Interviewer: The binder is a 120-residue nanobody, and the target is excisionase.

The target sequence is: MTLLTAQEIMQKYHYKKSTFYERRKECLLSDYQDAVILDGKTLINERRWEEFIQYRSEKKKRKLMGID

The starting design is: DVQLVESGGGLVQPGGSLRLSCAASGFTIITLVTGWFRQAPGKEREFIGSIRGGSDSTFYAVSEKGRFTISRDNSKNTLYLQMNSLRPEDTAVYYCAAYRSSHGPPKLYWGQGTLVTVSS

Folding the sequences together gives this model.
Amino acid sequence: MTLLTAQEIMQKYHYKKSTFYERRKECLLSDYQDAVILDGKTLINERRWEEFIQYRSEKKKRKLMGID
Amino acid sequence: DVQLVESGGGLVQPGGSLRLSCAASGFTIITLVTGWFRQAPGKEREFIGSIRGGSDSTFYAVSEKGRFTISRDNSKNTLYLQMNSLRPEDTAVYYCAAYRSSHGPPKLYWGQGTLVTVSS
Repeated sequence: MTLLTAQEIMQKYHYKKSTFYERRKECLLSDYQDAVILDGKTLINERRWEEFIQYRSEKKKRKLMGID
Repeated sequence: DVQLVESGGGLVQPGGSLRLSCAASGFTIITLVTGWFRQAPGKEREFIGSIRGGSDSTFYAVSEKGRFTISRDNSKNTLYLQMNSLRPEDTAVYYCAAYRSSHGPPKLYWGQGTLVTVSS
């Protein structure tokens, strides 16, 4: 299990601070909420975060294709 | 469309309790993960906890575990936050939120907020 800090996630995905915290809020209100560990600071389970991002990307792609 | 309306905020003494309500419309509350955030002046919105749609499974920020309880009443399409053992540092505007990803681009929806002031 790989835990990354907020700063490490921002660097890996090239997020601005505002984008990361918006995505974190989305993740916390999703079935992937366990990717986010809030214990004095934000830690991110890298594998679950990647799954959340893939899920999010698939939903956007399906909408553009008219599936949903 | 999707609307969330918080109520129940007010002035409460340290050690007191307060229950906040969030009335949802434009969606059925059991179909989404919904939750509570708060924002003290000059700070970013802070996650409190959430409740999953069909299962009532709850998830809390570690710092709020044990004092705050999230529940809902599906017949009223309403989310609740029960706050106990309140402290001055709990003073904030409290927001309910939902994340909708099933019928368009993923989007966060917010209520207008309700102010909770904890002061002696």

How does it sit?

Designer: All structures and binding changes here come from computer evaluation of predicted interfaces, not from measurement. Numbering runs sequentially along each chain, without an antibody scheme.

The nanobody's framework residues Phe37, Phe47 and Trp110 cover a helical patch formed by target Lys25, Leu28 and Leu29, while its Val62 makes a backbone hydrogen bond to Leu38 on a target strand. Of the binding loops, CDR1 meets target Leu29 and Ser30, CDR2 reaches Asp31 and Gln33, and CDR3 extends from Lys25 and Glu26 across to Tyr55 and Arg56. Each step mutates the template, the best design so far.

Interviewer: What happens with Tyr99His + Ser101Gly + Leu108Phe?

Designer: All are in CDR3. Tyr99 hydrogen-bonds to target Glu26 and lies against Leu29 and Ser30, Ser101 hydrogen-bonds to target Tyr55, and Leu108 rests on target Lys25 and Glu26. The variant comes out far behind in the prediction, with no reliable pose. Histidine may lack tyrosine's reach, but the three effects cannot be separated.

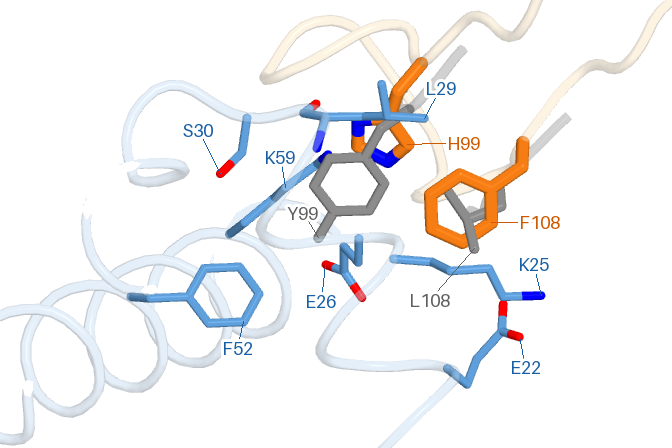
Leu108Phe and Tyr99His near target Lys25, Glu26 and Leu29, with old side chains gray, new ones orange and target residues blue. These views use one predicted model apiece and draw its polar contacts as dashes; the discussion ignores those that don't recur across predictions.

Interviewer: And His103Gly?

Designer: This CDR3 histidine has no steady contact with the target. Predicted binding is essentially unchanged, so the template stays. Glycine only grazes target Lys63, and the histidine side chain seems dispensable.

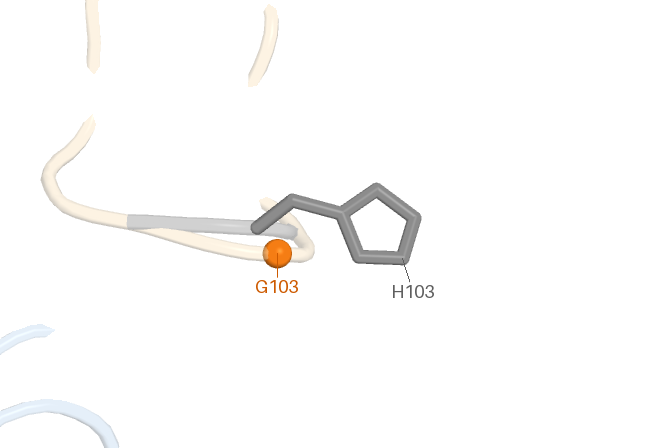
His103Gly, with no target residue close enough to be drawn.

Interviewer: What about Leu108His?

Designer: The leucine lies against target Lys25 and Glu26. With histidine, predicted binding is much weaker, and no dependable pose emerges. Lysine and glutamate have hydrocarbon stems beneath their charged tips, which probably suit leucine better than a polar ring.

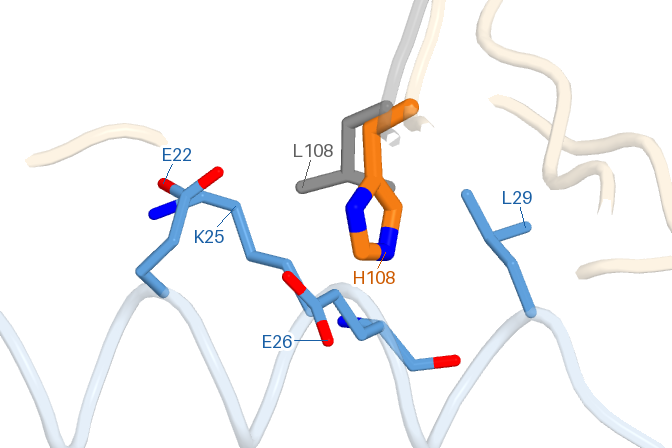
Leu108His laid onto the template's pose, near target Lys25, Glu26 and Leu29.

Interviewer: How does Gly53Lys fare?

Designer: Gly53, in CDR2, has no lasting target contact. The variant comes out level in the prediction and is not kept. Lysine forms a salt bridge with target Asp31, but binder Arg52 loses its hydrogen bond to that residue's backbone, so gain and loss may cancel.

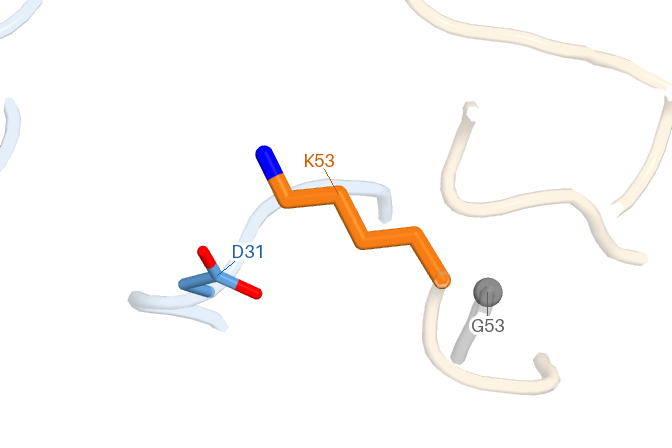
Gly53Lys beside target Asp31.

Interviewer: What does Pro106Tyr do?

Designer: This CDR3 proline sits against target Arg56. The modelled interface deteriorates sharply, leaving no trustworthy pose. Proline restricts the backbone, so replacing it may unsettle the loop, or tyrosine may simply be too large.

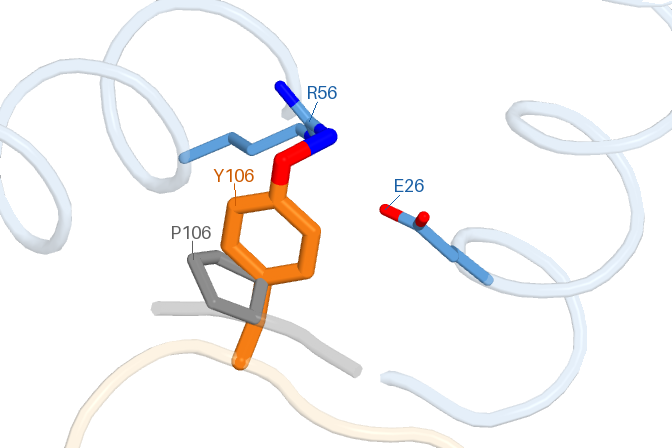
Pro106Tyr with target Glu26 and Arg56.

Interviewer: And Val33Leu + Pro105Asn + Leu108His?

Designer: Val33, in CDR1, touches target Leu29 and Ser30. In CDR3, Pro105 brushes target Lys63 and Leu108 meets target Lys25 and Glu26. The combination underperforms heavily in silico and cannot be placed with confidence. Leu108His causes a large setback alone, so this says little about its companions.

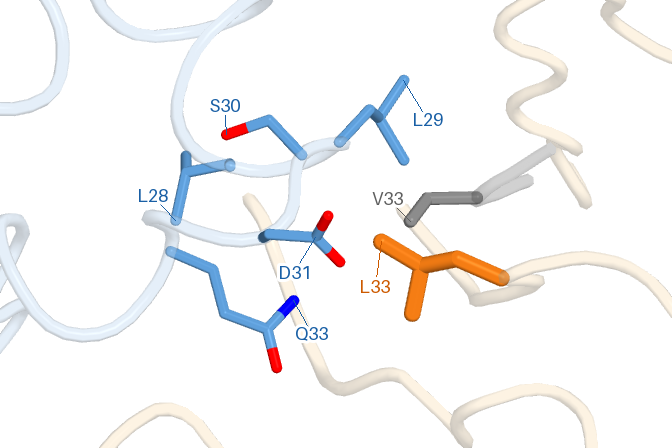
Val33Leu near target Leu29, Ser30 and Asp31.

Interviewer: What comes of Ser50Asn + Ser101Ile + Pro106Tyr?

Designer: Ser50, in CDR2, hydrogen-bonds to target Gln33, Ser101 does likewise with target Tyr55, and Pro106 touches target Arg56. This variant is predicted to bind far more weakly, and its pose is uncertain. Pro106Tyr could account for that by itself, masking whatever the serine mutations do.

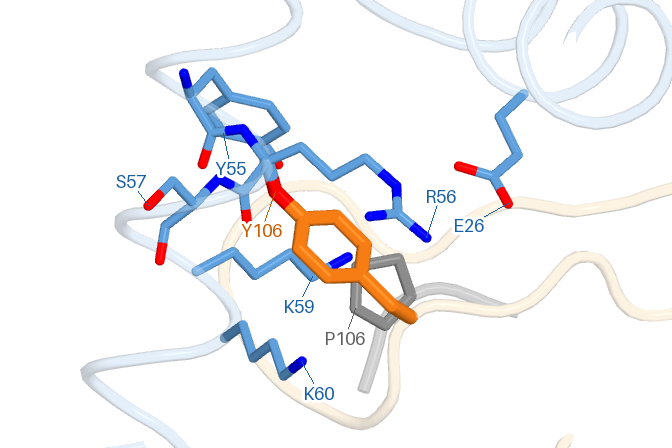
Pro106Tyr amid target Tyr55, Arg56 and Lys59.

Interviewer: How about Phe59Tyr + Ala97Val + Leu108Ile?

Designer: Phe59, in CDR2, lies on target Leu28 and Gln33. In CDR3, Ala97 just reaches target Leu29, and Leu108 covers target Lys25 and Glu26. The variant comes out behind in the prediction, without a settled pose. These are conservative mutations, which suggests that this surface is sensitive to shape, though none can be singled out.

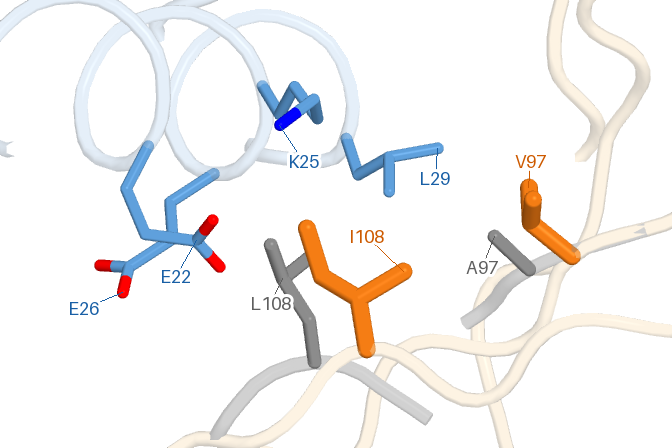
Leu108Ile and Ala97Val near target Lys25, Glu26 and Leu29.

Interviewer: And Gly35Asp + Arg52Thr + Pro105Tyr?

Designer: Gly35, in CDR1, grazes target Leu29, and Pro105 grazes target Lys63. Arg52, in CDR2, holds target Asp31 through a salt bridge and a hydrogen bond to its backbone. Predicted binding is far weaker, with no clear placement. Removing a positive partner for the aspartate and putting a negative charge beside a leucine are both plausible costs.

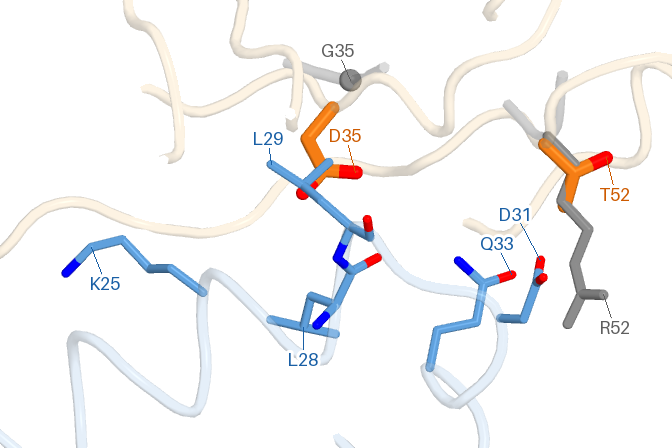
Arg52Thr and Gly35Asp laid onto the template's pose, near target Leu29, Asp31 and Gln33.

Interviewer: What happens with Val33Leu + Tyr99Thr + Pro106Asn?

Designer: Binder Val33 and Tyr99 both touch target Leu29 and Ser30, the tyrosine also hydrogen-bonds to target Glu26, and Pro106 meets target Arg56. The modelled interface deteriorates, and the pose is unreliable. Losing the aromatic ring or the proline's rigidity could explain it. The starting design remains the template.

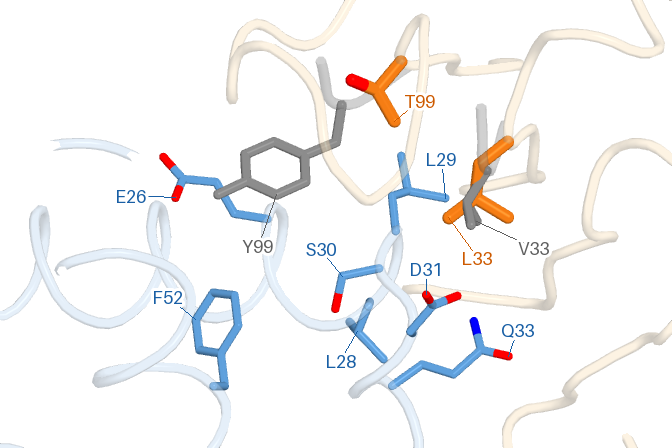
Val33Leu and Tyr99Thr with target Glu26, Leu29 and Ser30.

Interviewer: How about Gly53Lys + Ser101Gly + Pro105Ile?

Designer: Gly53 has no steady partner, Ser101 hydrogen-bonds to target Tyr55, and Pro105 brushes target Lys63. This variant comes out ahead in the prediction and becomes the template, carrying all three mutations forward.

Lys53 forms a salt bridge with target Asp31, the Gly101 backbone hydrogen-bonds to target Lys59, and Ile105 rests against target Lys60. Binder Tyr99 also gains contact with target Phe52. Since Gly53Lys alone is neutral, the gain probably involves the CDR3 mutations, perhaps by letting the loop settle differently against the helix.

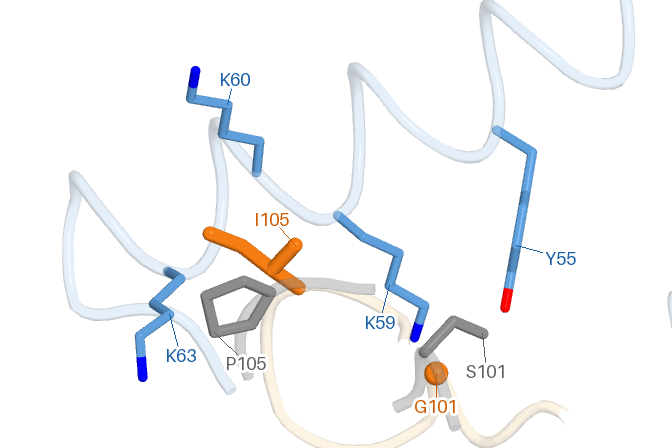
Ser101Gly and Pro105Ile with target Tyr55, Lys59, Lys60 and Lys63.

Interviewer: From there, what does Ser50Glu + Arg52Tyr + Pro106Ser do?

Designer: In this template, binder Ser50 and Arg52 both hydrogen-bond to target Gln33, and Pro106 lies against target Lys59. The variant underperforms by a wide margin in silico, with no credible pose. CDR2 becomes more negative near target Asp31 and CDR3 loses a proline, and either might hurt.

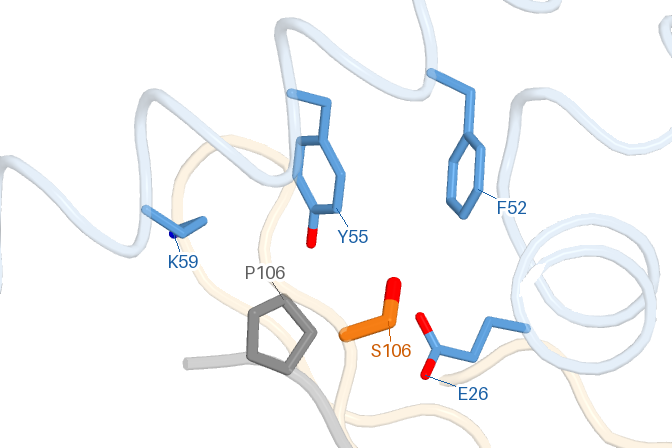
Pro106Ser laid onto the template's pose, near target Phe52, Tyr55 and Lys59.

Interviewer: And Arg52Ser?

Designer: The arginine hydrogen-bonds to target Gln33. With serine, the nanobody is predicted to bind more weakly. Serine finds no steady partner, probably because it is too short. Elsewhere, binder Phe59 loses its packing against target Leu28, as does binder Val62 against target Leu38 and Asp39.

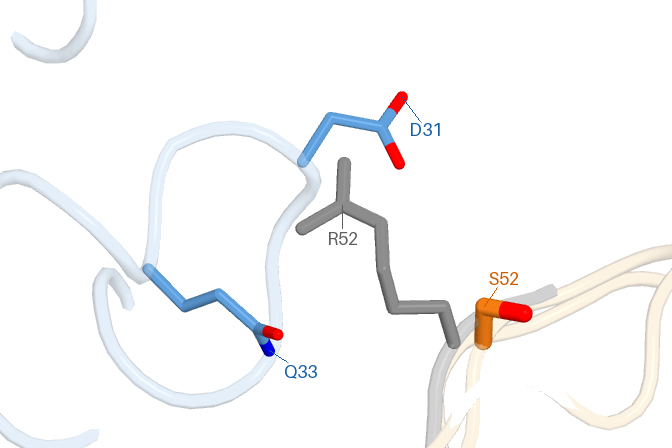
Arg52Ser with target Asp31 and Gln33.

Interviewer: What about Val33Asn?

Designer: The valine lies against target Leu29 and Ser30. The modelled interface improves greatly, and the mutation joins the template. Asparagine hydrogen-bonds to the backbone of target Leu29 and to Asp31. Its amide probably satisfies polar groups at the edge of the leucine patch, which valine cannot do.

Other contacts shift too. Binder Arg52 trades its bond to target Gln33 for a salt bridge with Asp31, and the backbones of binder Gly101 and Ser102 hydrogen-bond to target Tyr55 and Lys59, respectively. Binder Phe59 and Val62 lose their packing against target Leu28 and Leu38 here as well, so those losses alone are unlikely to explain the Arg52Ser result.

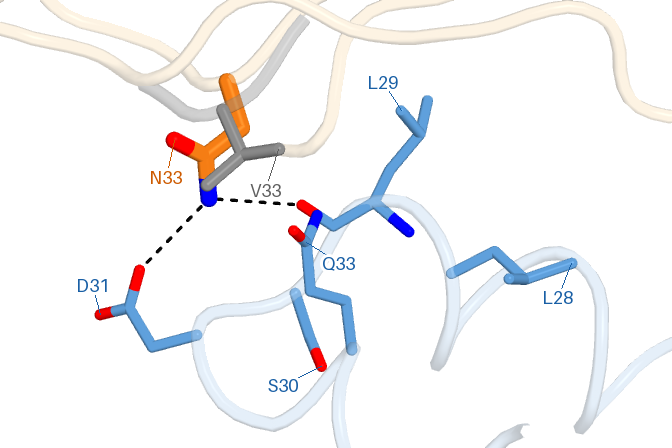
Val33Asn near target Leu29, Ser30 and Asp31.

Interviewer: How does Ser50Asn + Phe59Thr + Pro106Leu fare?

Designer: Binder Ser50 hydrogen-bonds to target Gln33, binder Phe59 leans on the same residue, and Pro106 now touches target Tyr55 and Lys59. The variant falls far behind in the prediction, its placement unresolved. Disturbing both loops at once may be the cause.

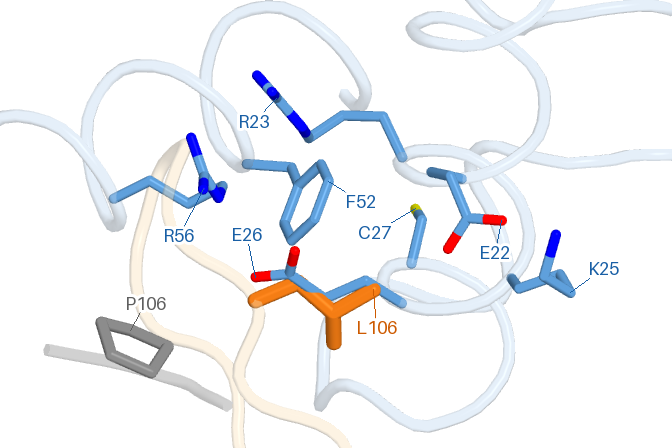
Pro106Leu laid onto the template's pose, near target Glu26, Phe52 and Arg56.

Interviewer: And Ser50Thr?

Designer: The serine hydrogen-bonds to target Gln33. Predicted binding is weaker with threonine, so the template stays. The bond disappears, and threonine only skims target Leu28 and Leu29. Its extra methyl group may turn the hydroxyl away from its partner.

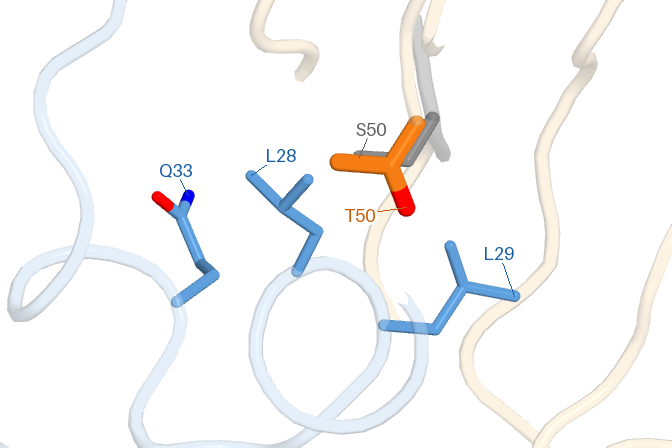
Ser50Thr with target Leu28, Leu29 and Gln33.

Interviewer: Which design is best overall?

Designer: The one carrying Val33Asn + Gly53Lys + Ser101Gly + Pro105Ile. It is predicted to bind far more tightly than the start, and its interface is modelled with confidence.

Its sequence is: DVQLVESGGGLVQPGGSLRLSCAASGFTIITLNTGWFRQAPGKEREFIGSIRKGSDSTFYAVSEKGRFTISRDNSKNTLYLQMNSLRPEDTAVYYCAAYRGSHGIPKLYWGQGTLVTVSS

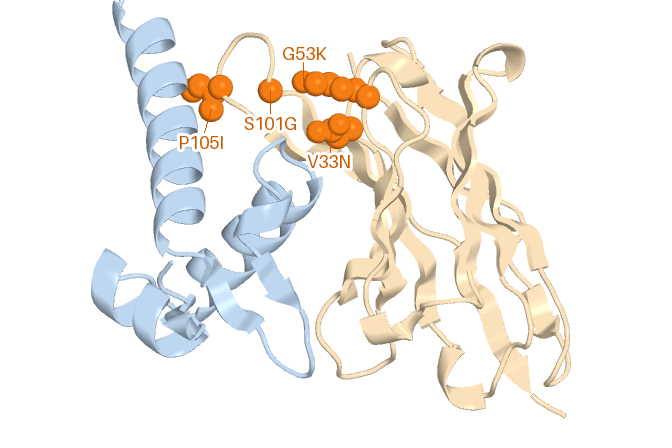
The whole final complex, with the target pale blue, the binder pale orange and side chains that differ from the start as orange spheres.

Interviewer: What does this target want from a binder?

Designer: The predictions favor a covered hydrophobic patch with polar partners along its edge. Binder Phe37, Phe47, Tyr99, Leu108 and Trp110 supply aromatic and aliphatic surface over target Lys25, Leu28 and Leu29, with the tyrosine also hydrogen-bonding to target Glu26.

At the edge, the clearest preference is for asparagine at binder position 33, bonding to target Asp31 and the Leu29 backbone. A small serine at binder position 50 suits target Gln33, and a long, positive arginine at position 52 reaches target Asp31. Binder Lys53 adds another salt bridge there, though it brings no predicted gain alone.

Along the target helix from Tyr55 to Lys63, the favored CDR3 has Gly101 and Ser102 offering backbone hydrogen bonds, with Ile105 and Pro106 providing nonpolar contact. Gly101 and Ile105 are supported only as part of a combination.

The single mutations argue against histidine at binder position 108, tyrosine at 106, a short serine at 52 and even threonine's extra methyl at 50. Acidic residues at binder positions 35 and 50 also look unpromising, although they appear only alongside other mutations.